The target is a PorT family protein from Muribaculaceae: MKRLLFLALAITAVALQGFCQDTENWYYETNTSGQEVPRKFLGIRANLDITAPGDATADGIGIELFEPGAGFSAGLVYNTPLGRKFYFEPGLYLYYQTMGCNKDFLYDVESASVRQFGVRIPLQVGMRFKTRTGFFSISTGPGINIGLSGKLHAEESGQSVNVDVYKDDLNRFDINWNFGCAIHFKQWMIGLNGNMGILNMLKDIDEVKWHQNFITIGFGYNFAI

The starting binder is a nanobody: EVQLVESGGGLVQPGRSLTLSCAASGFNFSKAFMGWYRQAPGKQRELVAAISKGRTNYADSVKGRFTISRDNAKNSIYLQMNSLRPEDTALYYCALRGLRVTPEGLILETYWGQGTQVTVSS

The predicted pose of the binder on its target:
Amino acid sequence: MKRLLFLALAITAVALQGFCQDTENWYYETNTSGQEVPRKFLGIRANLDITAPGDATADGIGIELFEPGAGFSAGLVYNTPLGRKFYFEPGLYLYYQTMGCNKDFLYDVESASVRQFGVRIPLQVGMRFKTRTGFFSISTGPGINIGLSGKLHAEESGQSVNVDVYKDDLNRFDINWNFGCAIHFKQWMIGLNGNMGILNMLKDIDEVKWHQNFITIGFGYNFAI
Amino acid sequence: EVQLVESGGGLVQPGRSLTLSCAASGFNFSKAFMGWYRQAPGKQRELVAAISKGRTNYADSVKGRFTISRDNAKNSIYLQMNSLRPEDTALYYCALRGLRVTPEGLILETYWGQGTQVTVSS
């Protein structure tokens, strides 16, 4: 009788301990002073990207030289607290993206598209809004974009041509400004970012300025370190 | 082949109106980036008005007096010139700007018409 009672109490205590731990916020921990502080973490990320090429500006008019396309990116982030509410989250991503050339400006080919592969290094600062099982965040900051490979694919009457866009057409290097929001719950993350290119990406095209923009829908998983 | 044919130039008195037209062929007209430029004797060619889709821009010297428009049914752009001044005297060009794909990359080209003379004199 007494041993069964102790076993029942021990099972109940373990269950209650597990329940209390299940309701704790993984993103917060207790420091040596007994205060609750934000936890730093490493995250993996996978994004669906929408290329949203901005208008090119020529003769004081915005013109749509490029059409929206799609891409994906994957990488790592490191989230480190800046005090109680703010954080710094550098990341490193590989990306692949496409965008079309607007047919309204093409004379000699039926279609053309640009395909790019490269690296993105966002350097965002954000604010955490604590929730029961995680946090909601808003963030902003600069990012570095480095094009590693880029091809223009054009087709005309059953013939195709591929041209290295980074030779004469596009700059490899861009700085972007990012705005984002995310929900972190348990160890998962869902986020949305808007990214605006700052540098003119067109080489040697007189009086024309163009910036690369994109939108990311991100998914991720976070790990303690 | 891109072709641009201007018409409607002539001699007019100050304060009168004139309409230039540019008939276009050899490309997808309805959304093309086109414009009117002018060159007075001894001066550089300058933008007068530009149009792409529904977006327009005008030189400061002609704003409020000139209107660019497009008629997709006739494959033509127009320049309505009101309150003409002697300083508007120039050779007026229709222009098309677009991307050309070459083996070396993309080139933004400008195709010019032959021009139509506008003379404003009393």

The site spans strands and loops of the target. It mixes hydrophobic side chains, including I61, I63, F105, Y107 and L152, with acidic ones such as D59, D104, D108 and D169. Numbering runs sequentially along each chain, with no antibody scheme, and every replacement is in the binder. All structures and binding effects here are computed rather than measured.

## Candidate 1: position 97

R97->Y replaces a CDR3 arginine that forms salt bridges with target D59 and E207. The result is a predicted loss against the starting design. The model cannot place this binder reliably, but a neutral tyrosine probably cannot stand in for the charge pairing.

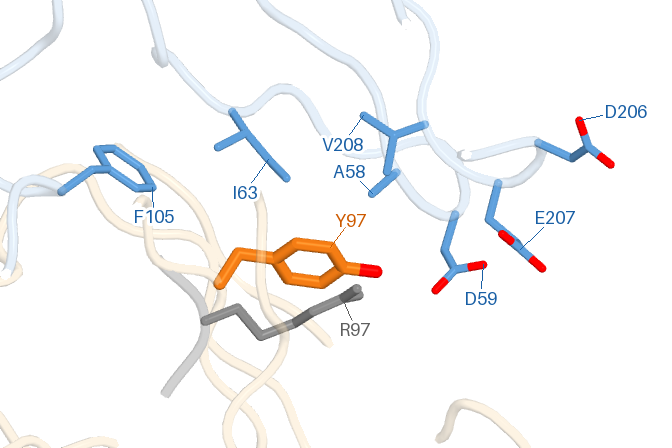
R97->Y near target D59 and E207, with the old side chain gray, the new one orange and target residues blue. Each close-up shows one of several predicted models, with close polar atoms joined by dashes; the description keeps to bonds found in a majority of the models.

## Candidate 2: positions 27 and 104

F27->I removes a CDR1 ring resting on target Y107, while E104->L changes a CDR3 residue that grazes target V163, D168 and D169. The pair is predicted to impair binding. No trustworthy pose emerges, and this candidate alone cannot separate the two effects.

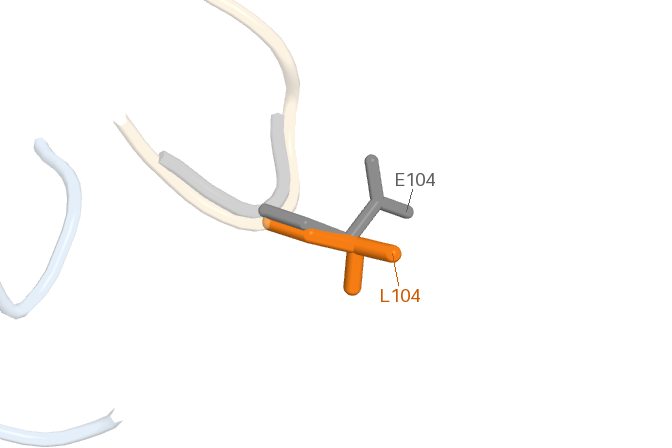
E104->L, with no target residue near enough to be drawn.

## Candidate 3: position 104

E104->L now comes alone, at the same fringe of the interface. The score is essentially unchanged, so the starting design remains the current lead. Leucine only brushes target V163 and D168, and binder Y111 gains a hydrogen bond to target D108. This points to F27->I as the likelier cause of the previous loss.

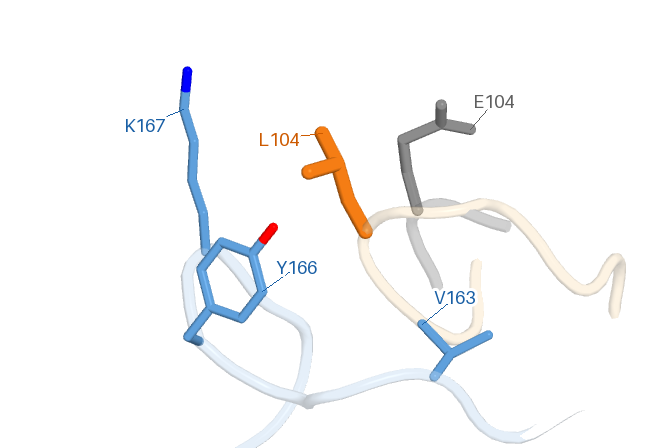
E104->L with target V163, Y166 and K167.

## Candidate 4: positions 104 and 105

E104->P comes with G105->S, whose glycine has only glancing contact with target V163 and D169. This candidate is superior by the score and becomes the current lead.

Serine hydrogen-bonds to target D169 through both side chain and backbone, while proline stays peripheral. Binder L99 gains packing on target C101 and L106, though binder R100 loses its salt bridge to target D108. The new bonds, a stiffer loop or both may explain the gain.

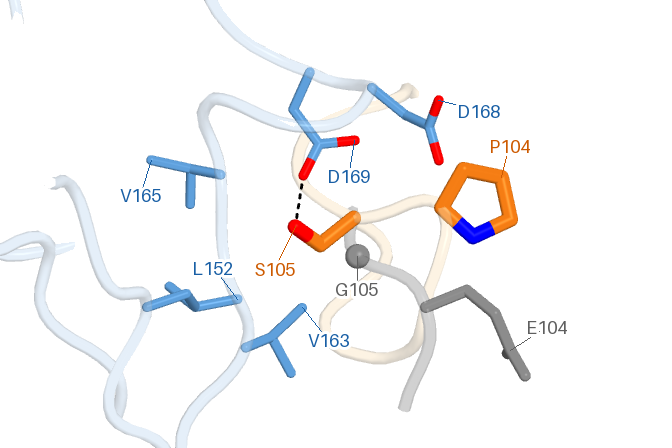
E104->P and G105->S with target V163, D168 and D169.

## Candidate 5: positions 31, 33 and 106

The replacements are K31->N and F33->Y in CDR1, and L106->G in CDR3. The lysine lies against target D104, the phenylalanine against target A58, D59, I63 and F105, and the leucine against a patch including target F66, L152 and L170. Together they are predicted to boost binding, and all three carry forward.

Tyrosine keeps the ring's contacts, reaches target I61 and hydrogen-bonds to target D59. Asparagine still meets target D104. Glycine gives up the leucine's packing, but the backbones of binder V101 and T102 now bond to target D108. The added hydroxyl or a resettled CDR3 could be responsible.

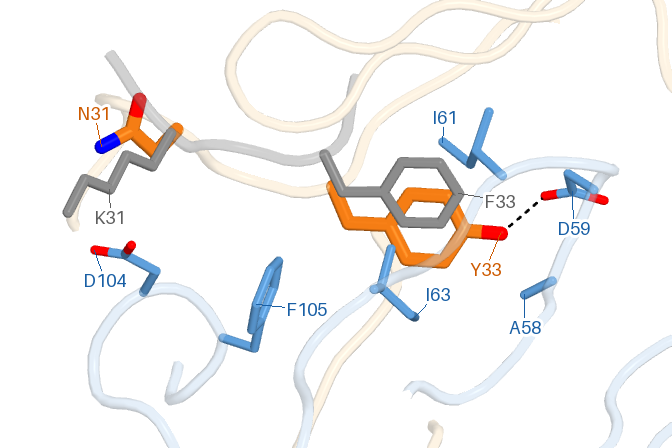
F33->Y and K31->N with target D59, I61, D104 and F105.

## Candidate 6: positions 53 and 96

K53->H alters a CDR2 lysine paired with target E64 and D104, and L96->M alters a CDR3 leucine lying against target Y107. By the model, this candidate is less likely to bind than the current lead. Methionine keeps the leucine's contact, but histidine forms neither salt bridge, making the lost positive charge the likelier cause.

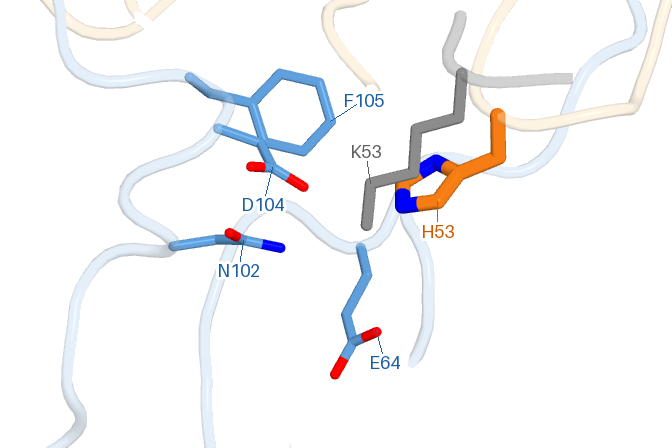
K53->H with target E64, D104 and F105.

## Candidate 7: position 105

S105->R replaces a serine that now sits against target V163. Predicted binding holds about level, and the current lead stays. Arginine keeps that contact and adds a salt bridge to target D169, but binder V101 and I107 lose packing on target V161 and V165, respectively. The effects may cancel.

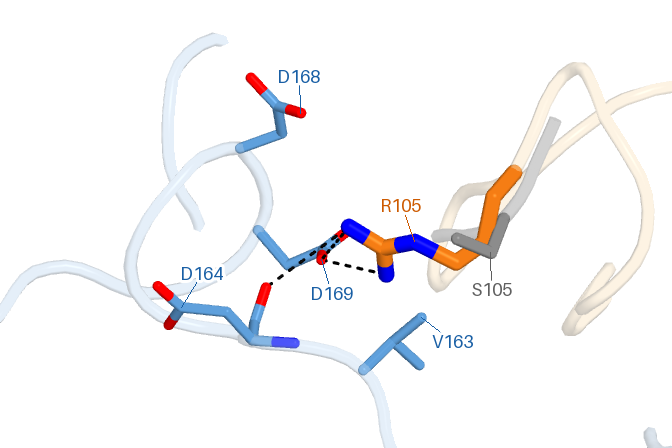
S105->R with target V163, D168 and D169.

## Candidate 8: positions 100 and 102

R100->D and T102->S both fall in CDR3. The arginine skims target D108 and L152, and the threonine bonds to target D108 through backbone and side chain. A large predicted loss follows.

The new aspartate puts negative charge beside target D108, serine scarcely reaches that residue, and binder V101 loses its backbone bond to it. Repulsion and lost hydrogen bonds plausibly act together.

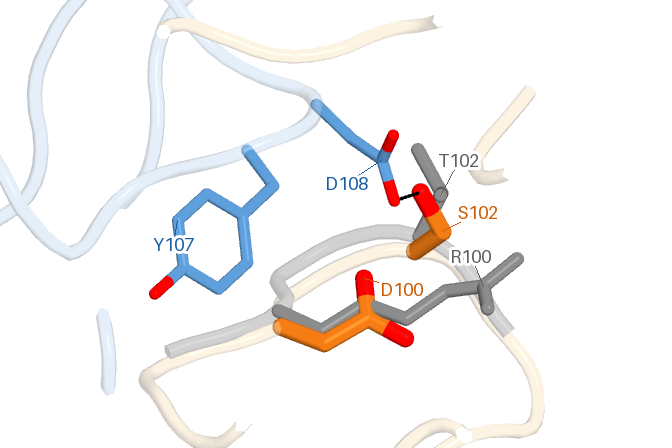
R100->D and T102->S with target Y107 and D108.

## Candidate 9: positions 26, 27 and 96

G26->Y, F27->Y and L96->N all concern target Y107, which the two CDR1 residues touch lightly and the leucine more fully. The combination is predicted to diminish binding.

Binder Y26 bonds to the backbone of target D104 and L106, and binder N96 bonds to target Y107. However, binder Y27 finds no stable partner, and binder Y33 loses packing on target I61 and F105. The new bonds may come at the expense of the existing fit.

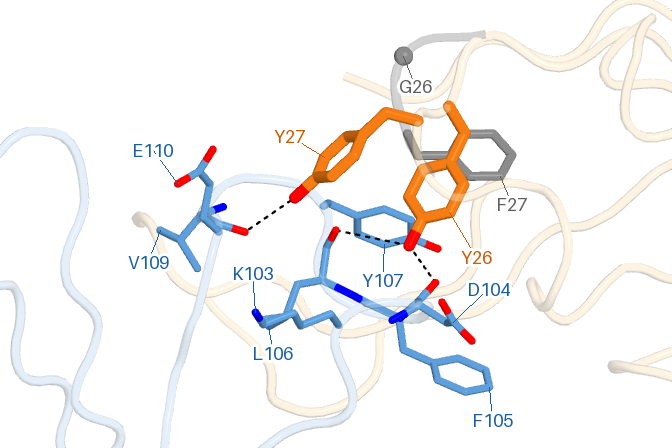
G26->Y and F27->Y with target D104, L106 and Y107, the old binder overlaid on the new pose.

## Candidate 10: positions 97, 98 and 101

R97->S, G98->E and V101->A rework CDR3. The arginine pairs with target D59, the glycine grazes target F105 and Y107, and the valine nestles among target V109, L152, A154 and V161. This candidate is far inferior by the score.

There is no dependable pose to inspect. Losing a salt bridge, adding an acid at an acidic site and shrinking a hydrophobic side chain could each contribute.

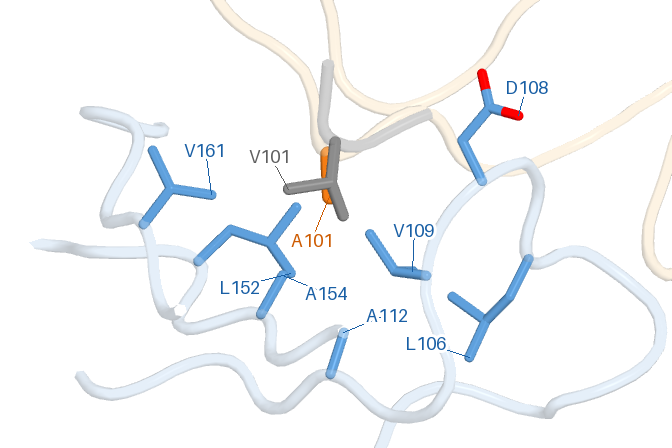
V101->A with target V109, L152, A154 and V161.

## Candidate 11: positions 55 and 102

R55->S removes a CDR2 arginine bonded to the backbone of target G62, and T102->K replaces the threonine bonded to target D108. The pair is predicted to impair binding greatly.

Serine just brushes target I61, and lysine lies against target D108 without bonding to it. Both candidates that replace binder T102 fare badly, suggesting that its geometry matters, though neither tests it alone.

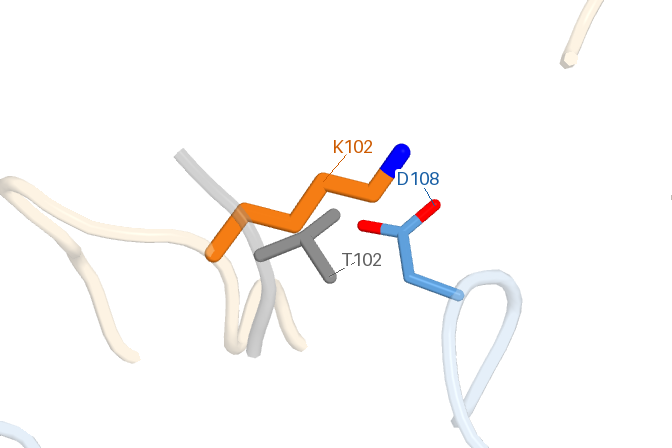
T102->K beside target D108.

## Candidate 12: position 52

S52->V changes a CDR2 serine in faint contact with target I61, I63 and F105. It brings a predicted gain and joins the current lead.

Valine packs against target I61 and F105, and target I61 trades contact with binder Y33 for contact with binder N57. A small nonpolar side chain probably suits this greasy patch better than a hydroxyl does.

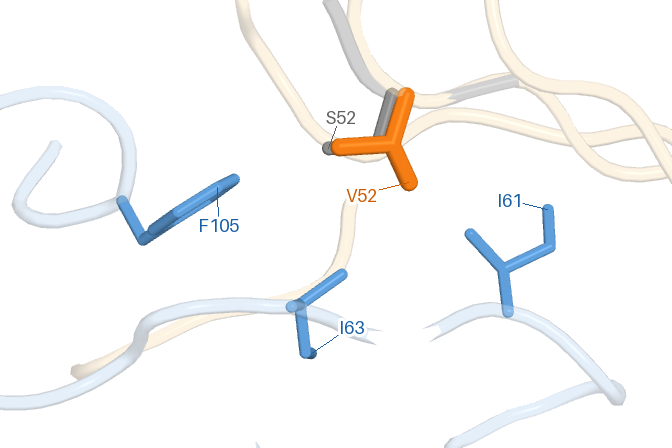
S52->V with target I61, I63 and F105.

## Candidate 13: positions 27, 52 and 108

F27->W enlarges the ring on target Y107, V52->T adds a hydroxyl beside target I61 and F105, and L108->V shortens a CDR3 leucine touching target L65 and V208. By the model, the result is much less likely to bind.

Tryptophan spreads across target Y107, D108 and V109, and the new valine shifts to target L202 and I205. Threonine makes little contact, consistent with a nonpolar preference there. Binder K53 also loses its salt bridge to target D104, so the cause may be shared.

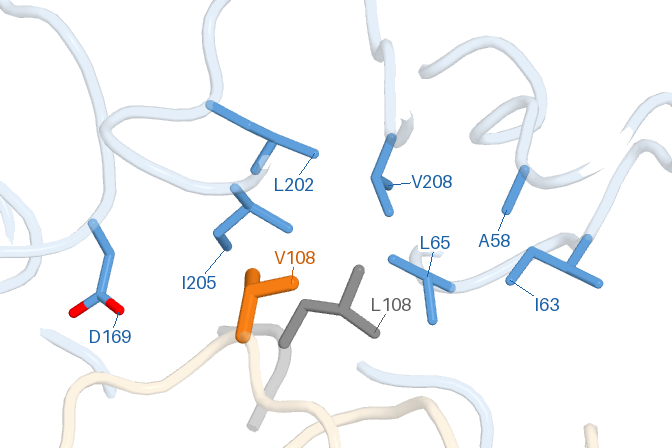
L108->V with target L65, L202, I205 and V208.

## Candidate 14: positions 31, 33 and 98

N31->D changes the asparagine against target D104, Y33->F removes the hydroxyl bonded to target D59, and G98->I adds bulk where glycine skims target F105 and Y107. The predicted loss is large.

Aspartate holds no steady contact, perhaps repelled by target D104, and phenylalanine no longer engages target D59. Isoleucine settles on target Y107, apparently displacing contacts from binder A32, L96 and R97. Any of these could matter.

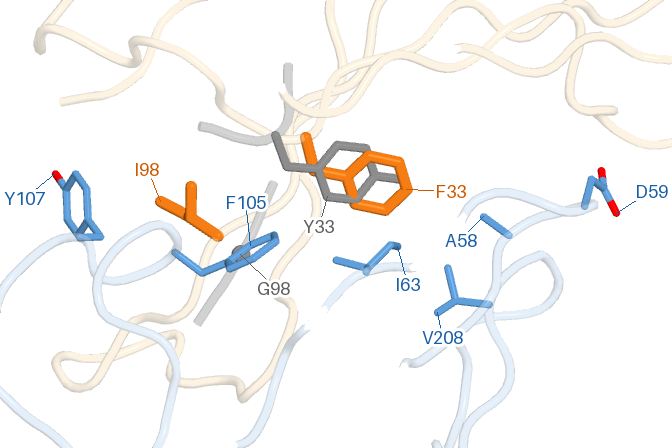
Y33->F and G98->I with target D59, F105 and Y107.

## What this target wants

The best design is candidate 12, carrying K31->N, F33->Y, S52->V, E104->P, G105->S and L106->G: EVQLVESGGGLVQPGRSLTLSCAASGFNFSNAYMGWYRQAPGKQRELVAAIVKGRTNYADSVKGRFTISRDNAKNSIYLQMNSLRPEDTALYYCALRGLRVTPPSGILETYWGQGTQVTVSS

It is far superior to the start by the score, and its interface is predicted with moderate confidence.

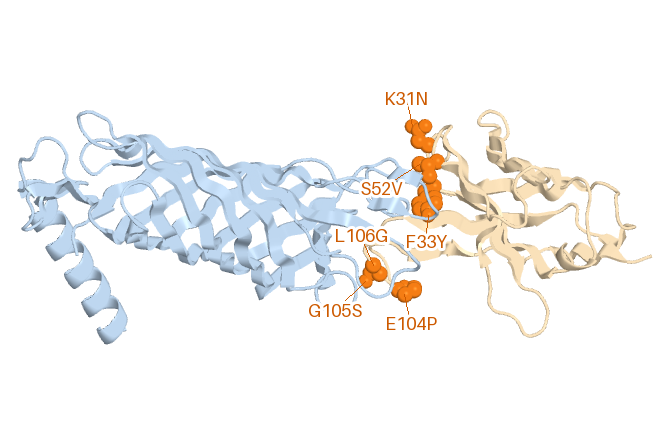
The whole final complex, with the target pale blue, the binder pale orange and side chains that differ from the start as orange spheres.

The predictions favor hydrogen bond donors and well-placed positive charges facing the target's acids. Binder Y33, Y37 and R97 surround target D59, binder K53 pairs with target D104, and binder T102 and the V101 backbone hold target D108. Binder R55 adds a bond to the backbone of target G62.

They also favor nonpolar side chains on the hydrophobic patches: binder V52 on target I61 and F105, binder L99 on target F105, binder V101 near target L152, and binder F27 and L96 on target Y107. Single replacements support V52 and R97 directly, while the rest depend on contacts or combined changes.

The modelled results argue against acids at binder positions 31, 98 and 100, bulk at 98, a hydroxyl at 52, and giving up the bonds made by binder K53, R55, R97 or T102. Binder positions 104 and 105 appear more forgiving, although even a new salt bridge from 105 brings no predicted gain.